The target is the sulfurtransferase TusA.

Target sequence: MTTTKLDLTGLKCPLPALKTRKALKSVTPGDFLEVHCTDPLSVIDIPNLIRETGDKVEITERSDARIVFLIEKTNGTIDKSNNASPRT

Starting antibody Fv, each chain numbered sequentially (H: marks heavy-chain residues, L: light-chain residues, and target residues have no prefix): VH: QVQLVQSGAEVKKPGASVKVSCKGSGYISTDYSLHWVRQAPGQRLEWIGEIGTRWGMAKYNQKFKGRVTLTVDISASTAYMELSSLRSEDTAVYYCARSQTSPPGGSGEDIWGQGTLVTVSS VL: DVVMTQSPLSLPVTPGEPASISCRSSQSLVNLNGVIPLNWYLQKPGQSPQLLIYGVSNRASGVPDRFSGSGSGTDFTLKISRVEAEDVGVYYCMQDLQTPYTFGQGTKVEIK

Predicted complex (target, then binder):
């Protein structure tokens, strides 16, 4: 399994979600995409996108200046019991 | 101004574990991550893994998965690499190196430790 | 894994001559945002690696302007406009786009 970095810092809605969707097309199932964003709306847009694609997402870094998402490419199967966010 | 100082050389038997430390000055910031890289005699550099200094999230080269653990003690400004189940082919100089956690291609590994020789003798 | 292939592996030079080192990746290193995480390092005899160039063409702090980097896609080049005696050592290219991050074999530059 591999992780590929995707730099989307400085981009604003809707570009982070659009570029993430495009990048996921070239990611092999079982591999990861690490997405770097600065737009605060990305905490809504990226998880919503990933819920739609059936992949898995986790926020691994979050500050006022930057948000990092770790996305696992799956085979497209949606697991409704799966919680992509950390449990609180 | 930042320096990375690693722990001293180690001699180990096969099957043992080694823990190498990497102490830095002033890396309380979340803008840095630490990479671990090794170099066996006469060989190219080999990336082992990377750990972020804020949350301690680590990425590993799958070649070492199950044998390597990366940790950070932020209050001590020290990162650690523990390699278990040592083999003779693990004989190498182990380096820690700092990079910014900003976008890929932003800074590279700009500060390197002096290296720690780990010798695994059978 | 992305394989990084350097050429030549050995490069004897006369001081004052230019030098050129090639690095080829087994897949394109183009990032979606146009930033290419391709770096160059020098390891002088008995020393740790030191960063020369990051992001293809950006010189690291303190690196003389005789060092320059270029390239895109799969083909990258480090140039030294006039080699000095202190430039001897092993030069490595590295990609940090996709894990495991990988280095080239190294190019040993030495005075002939």
């Amino acid at each position: 399994m591999t992780t590929t970095k995707l730099d989307l810092t400085g981009l604003k809605c809707p570009l982070p979600a659009l570029k993430t969707r495009k990048a996921l097309k070239s990611v092999t199932p079982g591999d990861f995409l690490e997405v770097h964003c600065t737009d605060p709306l990305s905490v809504i847009d990226i998880p919503n996108l990933i819920r739609e694609t059936g992949d898995k997402v986790e926020i691994t870094e979050r500050s006022d200046a930057r948000i990092v998402f770790l996305i696992e490419k799956t085979n497209g199967t949606i697991d409704k019991s799966n919680n992509a966010s950390p449990r609180t | 101004q930042v320096q990375l100082v690693q722990s001293g050389a180690e001699v180990k038997k096969p099957g043992a574990s080694v823990k190498v430390s990497c102490k830095g000055s002033g890396y309380i910031s979340t803008d840095y991550s630490l990479h671990w890289v090794r170099q066996a005699p006469g060989q190219r550099l080999e990336w082992i893994g990377e750990i972020g200094t804020r949350w301690g999230m680590a990425k590993y080269n799958q070649k070492f998965k199950g044998r390597v653990t990366l940790t950070v003690d932020i209050s001590a400004s020290t990162a650690y690499m523990e390699l278990s189940s040592l083999r003779s082919e693990d004989t190498a100089v182990y380096y820690c190196a700092r990079s910014q956690t900003s976008p890929p291609g932003g800074s590279g590994e700009d500060i390197w430790g002096q290296g720690t020789l780990v010798t695994v003798s059978s | 894994d992305v394989v990084m292939t350097q050429s030549p592996l050995s490069l004897p030079v006369t001081p004052g001559e230019p030098a050129s080192i090639s690095c080829r990746s087994s897949q394109s290193l183009v990032n979606l945002n146009g930033v290419i995480p391709l770096n160059w390092y020098l390891q002088k005899p008995g020393q740790s690696p030191q960063l020369l160039i990051y992001g293809v063409s950006n010189r690291a702090s303190g690196v003389p302007d005789r060092f320059s980097g270029s390239g895109s896609g799969t083909d990258f080049t480090l140039k030294i406009s006039r080699v000095e005696a202190e430039d001897v050592g092993v030069y490595y290219c590295m990609q940090d786009l996709q894990t495991p991050y990988t280095f080239g074999q190294g190019t040993k530059v030495e005075i002939k």

All structures and outcomes described here were predicted by computation and judged at the binding interface, not measured.

## Mutant 1: L:T99->S

The mutation L:T99->S, in CDR-L3, was disfavored by the calculation. L:T99 had paired its backbone with that of target T3 and made a further hydrogen bond to the T3 main chain. Serine retains the hydroxyl but lacks the methyl group, and it could not be placed reliably. The branching of threonine may have helped hold this segment in register with the target strand. The starting design was retained.

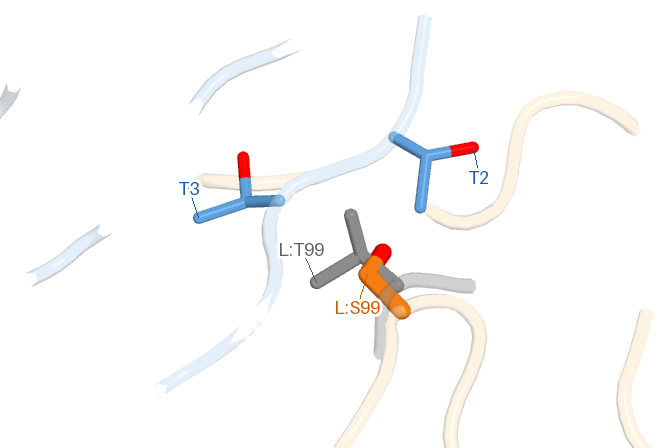
L:T99->S is shown beside target T2 and T3, with the old side chain gray, the new one orange and the target residues blue. These views use one predicted model apiece and draw its polar contacts as dashes; the text goes by what most predictions agree on, which may be fewer bonds.

## Mutant 2: H:M57->K

In CDR-H2, H:M57->K gave a better predicted binder. The methionine had rested against target T60. Lysine preserved that contact and added a salt bridge to E58. Its long aliphatic stem can stand in for methionine while delivering a positive charge to an acidic strand, which probably accounted for the gain. The mutation was carried forward.

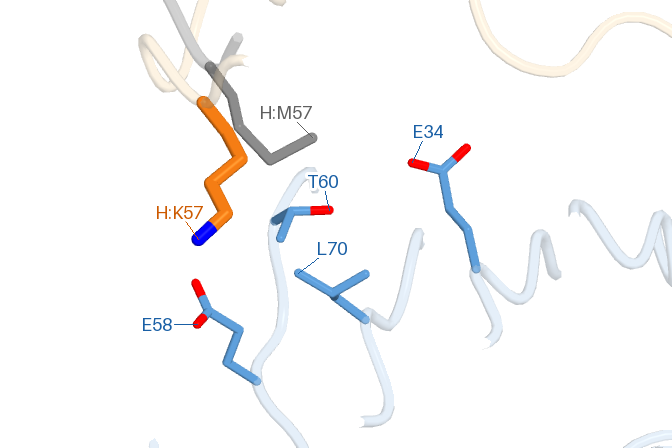
H:M57->K is shown with target E34, E58, T60 and L70.

## Mutant 3: H:T101->H

The predicted effect of H:T101->H, in CDR-H3, was neutral. Threonine had hydrogen-bonded to target R66 through its backbone and side chain. Histidine did the same and also leaned against E61 and R66, but neighboring H:S102 lost its contact with R66. Gain and loss may have canceled, and the threonine stayed.

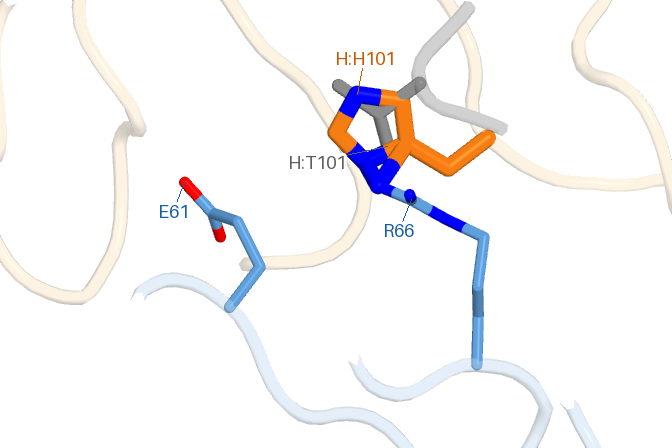
H:T101->H appears beside target E61 and R66.

## Mutant 4: L:T99->S with H:K57

Tried again on the design carrying H:K57, L:T99->S was inferior by the score. The threonine had still been hydrogen-bonded to the main chain of target T3, whereas the position of the serine was once more uncertain. The added heavy-chain salt bridge apparently did not relax the requirement at this light-chain site, and the mutation was dropped.

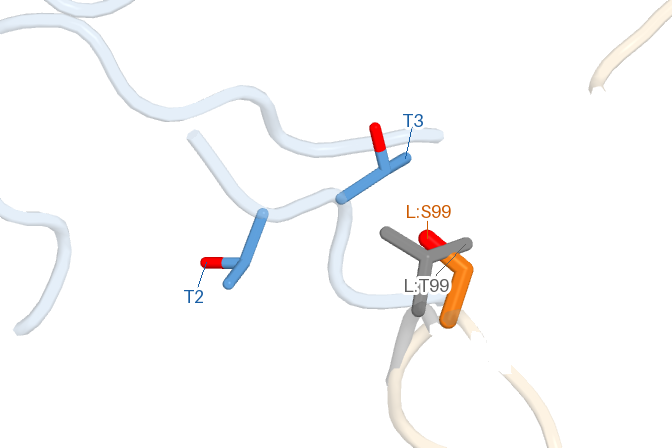
L:T99->S is drawn with target T2 and T3.

## Mutant 5: H:T30->A

The calculation neither favored nor disfavored H:T30->A in CDR-H1. Threonine had only grazed target E61, and alanine made no persistent contact. A side chain so marginal to the interface presumably had little to lose by being shortened. The best design so far was unchanged.

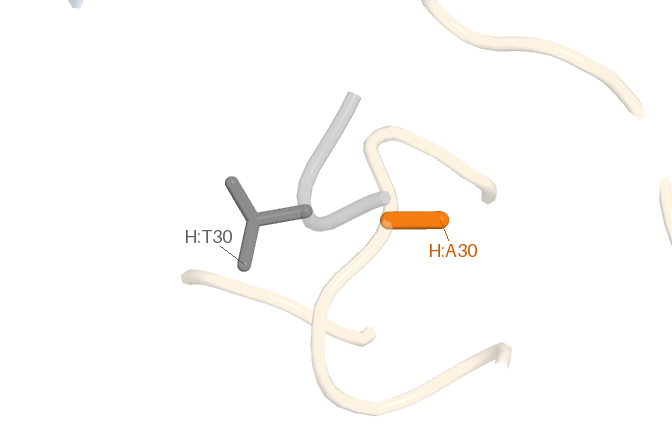
H:T30->A is shown with no target residue near enough to be drawn.

## Mutant 6: L:D96->W

L:D96->W, in CDR-L3, produced a far poorer predicted binder and was set aside. The aspartate had held target K5 through a salt bridge and a hydrogen bond from its own backbone. No dependable arrangement emerged for tryptophan, so the cause can only be inferred: a bulky indole, put in place of a small polar partner for the lysine, may not have fitted without disturbing the loop.

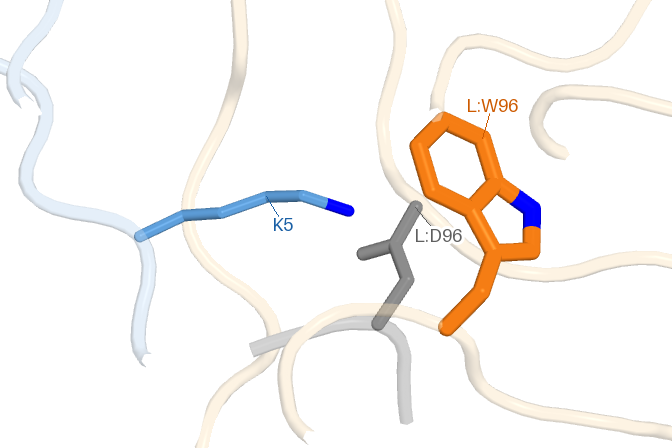
L:D96->W is shown next to target K5.

## Mutant 7: H:W55->V

By the score, the CDR-H2 mutation H:W55->V was level with the best design so far. Tryptophan had lain across target T60 and E61, while valine merely brushed T60. Elsewhere, H:R54 gained a salt bridge to E61, and H:P104 came against D7 and H36. These adjustments may have compensated for the missing ring. The mutation was not kept.

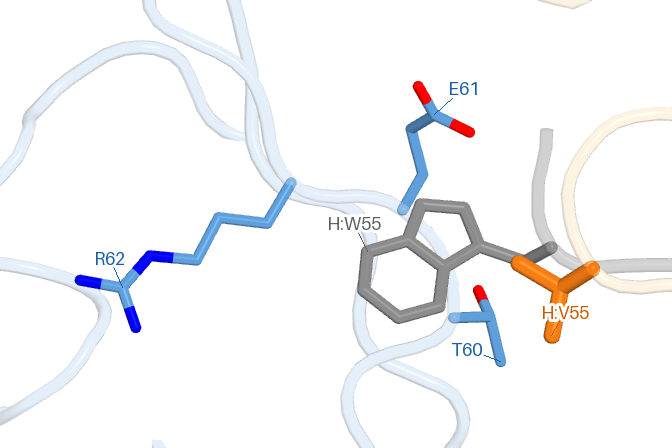
H:W55->V appears with target T60, E61 and R62.

## Mutant 8: H:S102->E

H:S102->E, in CDR-H3, left predicted binding about the same. Serine had been in contact with target R66. Although a glutamate might be expected to pair with that arginine, it formed no salt bridge and only skimmed A65. Placing an opposite charge nearby was evidently not enough, and serine was retained.

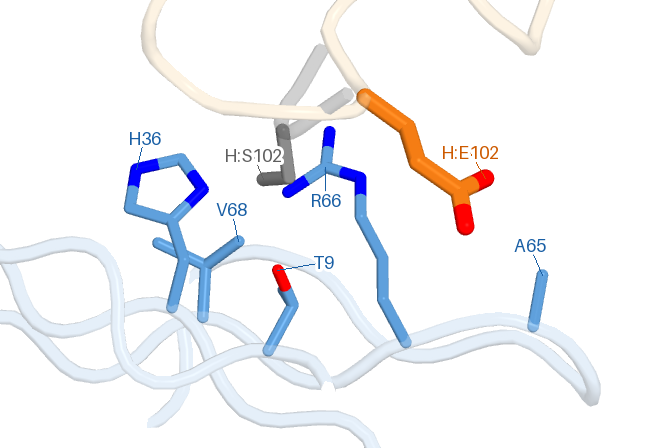
H:S102->E is shown among target T9, H36, A65, R66 and V68.

## Mutant 9: L:T99->V

The predicted effect of L:T99->V was strongly negative. Valine has nearly the shape of threonine but no hydroxyl to offer the backbone of target T3, and its placement in CDR-L3 was unresolved. Together with the serine mutants, this suggested that the site needed both the hydroxyl and the branch, with loss of the hydroxyl costing more. L:T99 remained.

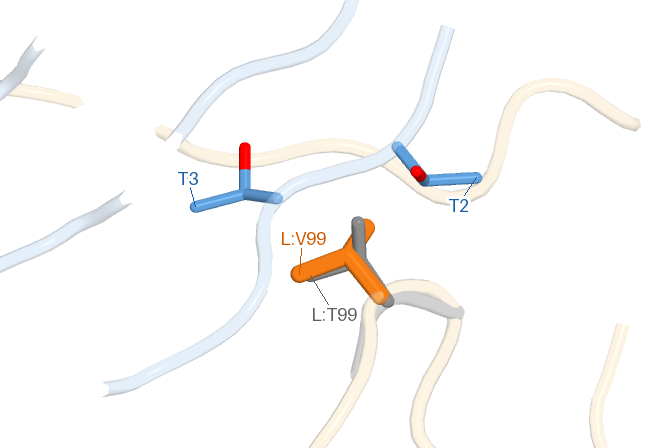
L:T99->V, laid onto the earlier design's pose, is shown with target T2 and T3.

## Mutant 10: H:W55->A

Truncation in CDR-H2 by H:W55->A made no appreciable difference to the score. The close contact of tryptophan with target T60 and E61 dwindled to a light touch, and H:K57 also came away from T60. These losses did not explain the neutral result, which implied that the indole contributed less than its size suggested. Alanine was not adopted.

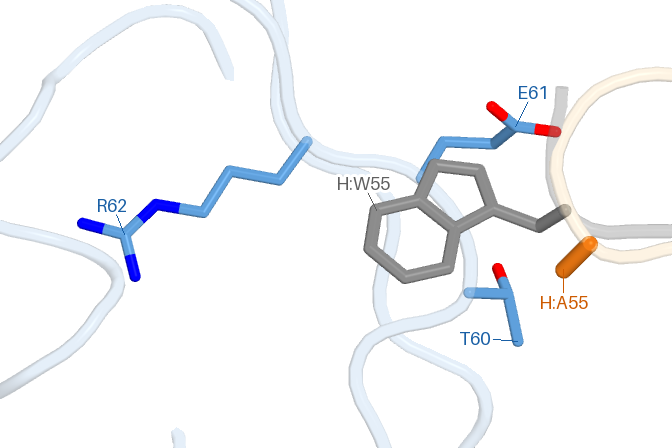
H:W55->A is drawn beside target T60, E61 and R62.

## Mutant 11: L:P37->Y

The calculation favored L:P37->Y in CDR-L1. Proline had made no lasting contact, whereas tyrosine reached far enough to lie against target K5 and hydrogen-bond to the backbone of D7. L:V35 also met D7, although H:T101 lost a hydrogen bond to R66 and L:L32 lost contact with target L6. An aromatic face suits the aliphatic stem of a lysine, and the new packing probably outweighed those losses. L:Y37 joined H:K57 in the best design so far.

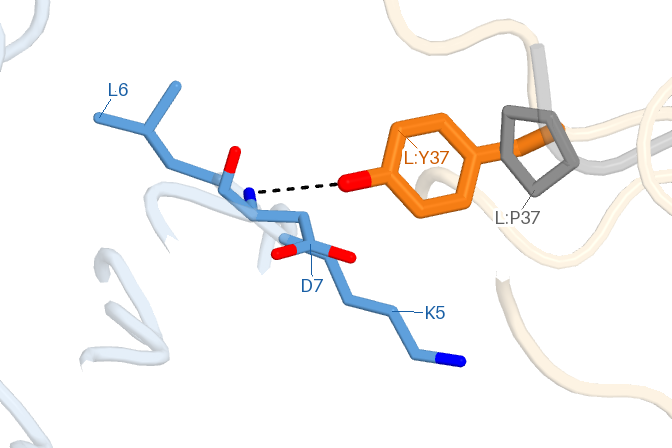
L:P37->Y is shown with target K5, L6 and D7.

## Mutant 12: L:Y101->Q

L:Y101->Q, in CDR-L3, was markedly inferior by the score. This tyrosine had also flanked target K5, and glutamine found no stable contact in its place. The changes extended further: L:D96 lost its backbone hydrogen bond to K5, H:W55 parted from E61, and H:K57 from T60. The ring thus seemed to help seat both chains on the target, and it was retained.

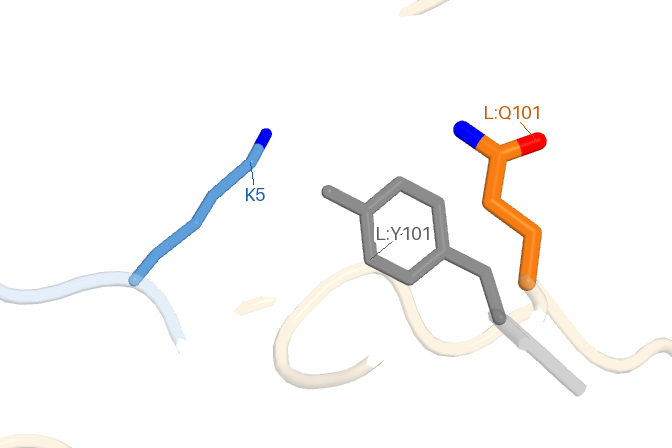
L:Y101->Q appears next to target K5.

## Mutant 13: H:W55->R

H:W55->R gave neither a better nor a poorer predicted binder. Of the tryptophan's contacts with target T60 and E61, arginine kept only that with T60, and it formed no salt bridge despite the acidic surroundings. Like valine and alanine, it pointed to a CDR-H2 position tolerant of very different side chains. Tryptophan stayed in place.

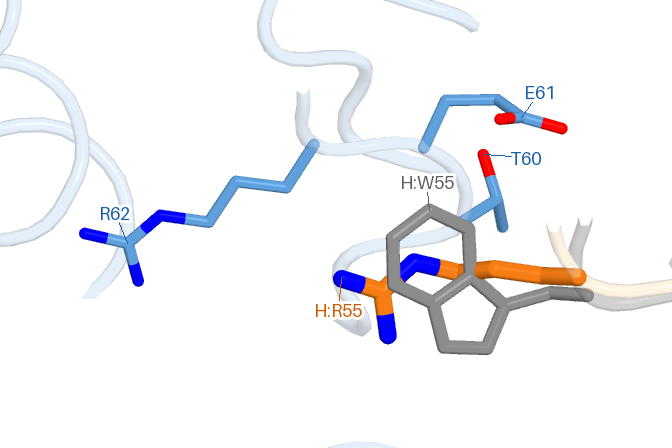
H:W55->R is shown alongside target T60, E61 and R62.

## Mutant 14: H:G52->Y

H:G52->Y, also in CDR-H2, had a positive predicted effect. Where glycine had made no consistent contact, tyrosine settled against target E34 and E61 and hydrogen-bonded to E34. Its neighbors engaged as well: H:R54 gained a backbone hydrogen bond to E61 and contact with S63, and H:W55 reached I59. Filling unused space with a ring able to donate a hydrogen bond appeared to more than repay the loss of the salt bridge between H:K57 and E58. The mutation was carried forward.

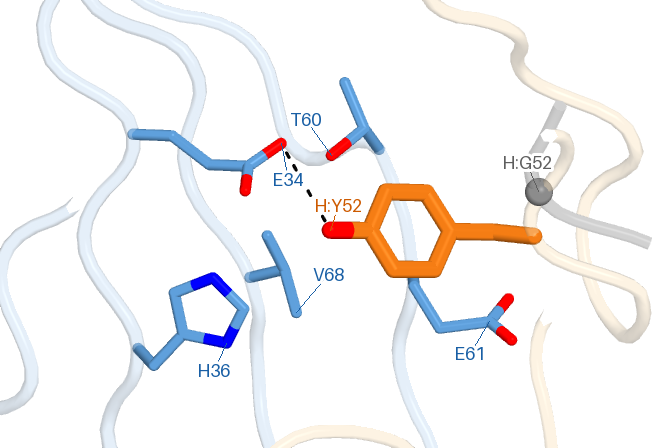
H:G52->Y is drawn among target E34, H36, T60, E61 and V68.

## Mutant 15: L:N31->D

The CDR-L1 mutant L:N31->D was superior by the score. Asparagine had only lightly touched target K5, L6 and D7. Aspartate fitted against target L6 and hydrogen-bonded to the D7 backbone. Nearby, L:N33 gained packing and a hydrogen bond with K19, and in the heavy chain H:K57 recovered its salt bridge to E58. A carboxylate is a good acceptor for a backbone amide and may have anchored the loop, though that did not readily explain the distant change. L:D31 entered the best design so far.

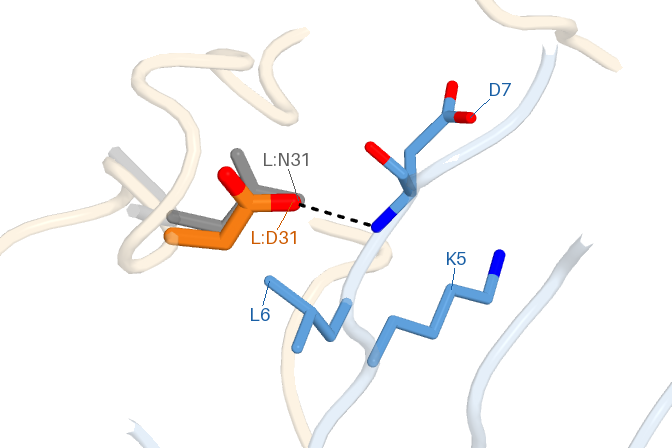
L:N31->D appears with target K5, L6 and D7.

## Mutant 16: L:Y37->F

The calculation was indifferent to L:Y37->F in CDR-L1. Phenylalanine gave up the hydrogen bond to the backbone of target D7 but stayed against K5. Since only the hydroxyl had been removed, the earlier advantage over proline probably owed more to the ring than to that bond. Tyrosine was kept.

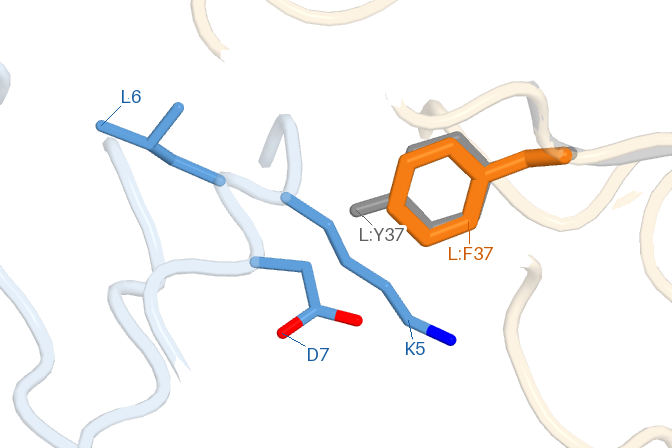
L:Y37->F is shown beside target K5, L6 and D7.

## Mutant 17: L:D96->Q

With L:D96->Q in CDR-L3, predicted binding was essentially unchanged. The salt bridge and backbone hydrogen bond to target K5 gave way to a hydrogen bond from glutamine. L:L97 lost its packing with K5, and the like charge of H:K59 now lay close to that lysine. A neutral polar partner nevertheless seemed sufficient, suggesting that tryptophan had suffered more from its bulk or shape than from the missing charge. Aspartate was retained.

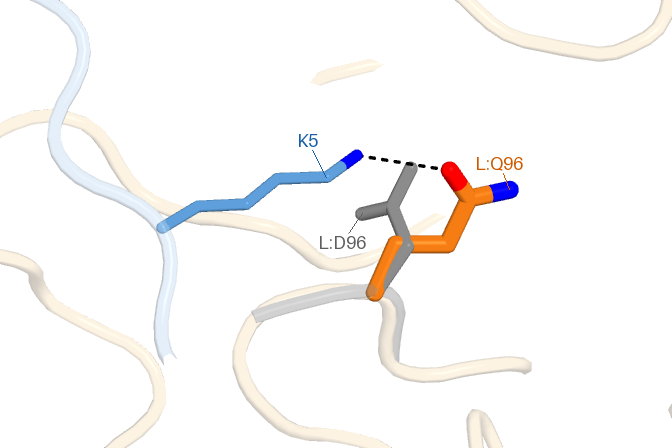
L:D96->Q is drawn with target K5.

## Mutant 18: L:L97->T

L:L97->T, in CDR-L3, yielded a poorer predicted binder and was not kept. Leucine had covered target T4 and K5 while pairing its backbone with that of K5. Threonine preserved only the backbone pairing. L:D96 gained packing with K5, but L:Y101 lost it, and the salt bridge from H:K57 to E58 and the hydrogen bond from L:N33 to K19 disappeared. Main-chain pairing here apparently benefited from a larger nonpolar side chain beside it.

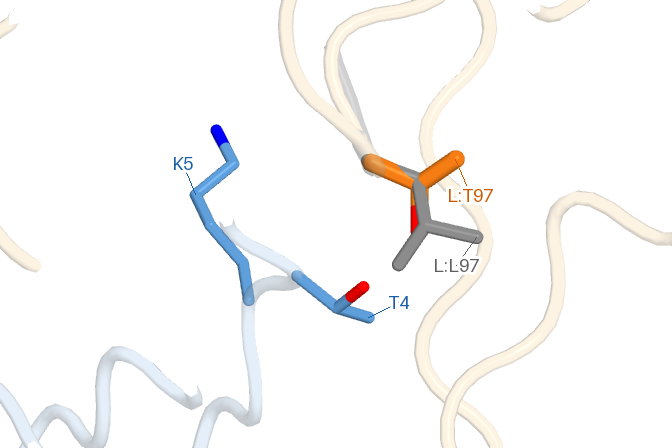
L:L97->T is shown with target T4 and K5.

## The resulting design

The best design overall was mutant 15, which carried H:G52->Y/H:M57->K/L:N31->D/L:P37->Y. It was a far better predicted binder than the starting design, and its interface was modelled with confidence.

Its sequence: VH: QVQLVQSGAEVKKPGASVKVSCKGSGYISTDYSLHWVRQAPGQRLEWIGEIYTRWGKAKYNQKFKGRVTLTVDISASTAYMELSSLRSEDTAVYYCARSQTSPPGGSGEDIWGQGTLVTVSS VL: DVVMTQSPLSLPVTPGEPASISCRSSQSLVDLNGVIYLNWYLQKPGQSPQLLIYGVSNRASGVPDRFSGSGSGTDFTLKISRVEAEDVGVYYCMQDLQTPYTFGQGTKVEIK

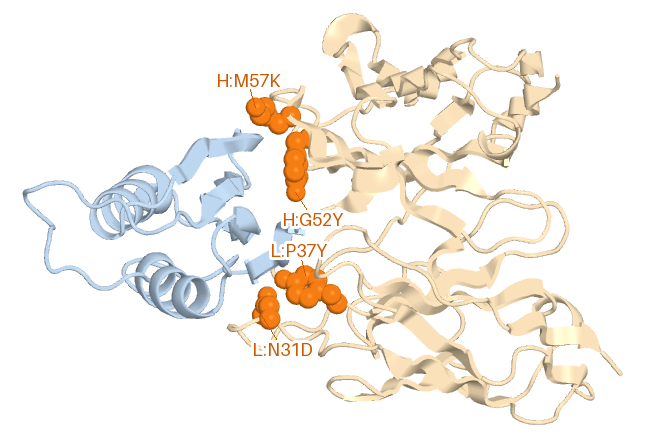
The whole final complex is shown with the target pale blue, the binder pale orange and the side chains that differ from the start as orange spheres.

## What the predictions favored against TusA

The predictions depended most on recognition of the target's N-terminal strand. CDR-L3 paired with the backbone of T3 and K5, and it fared best with the branched, hydroxyl-bearing L:T99 and the nonpolar L:L97. Around target K5, the calculation favored aromatic rings at L:101 and L:37, where tyrosine and phenylalanine served equally at the latter, and a polar partner, aspartate or glutamine, at L:96. Aspartate was preferred to asparagine at L:31, facing the D7 backbone.

On the acidic surface formed by target E34, E58 and E61, the favored CDR-H2 residues were tyrosine at H:52 and lysine at H:57. H:K59 also formed a salt bridge with E34, but was never varied. The substitutions tried at H:30, H:55, H:101 and H:102 were neutral, including charges that found no partner, although all preceded the introduction of H:Y52.

The changes to avoid, by these predictions, all lay in CDR-L3: removing either the hydroxyl or the methyl group of L:T99, putting a bulky ring at L:96, and exchanging L:L97 or L:Y101 for a smaller polar residue.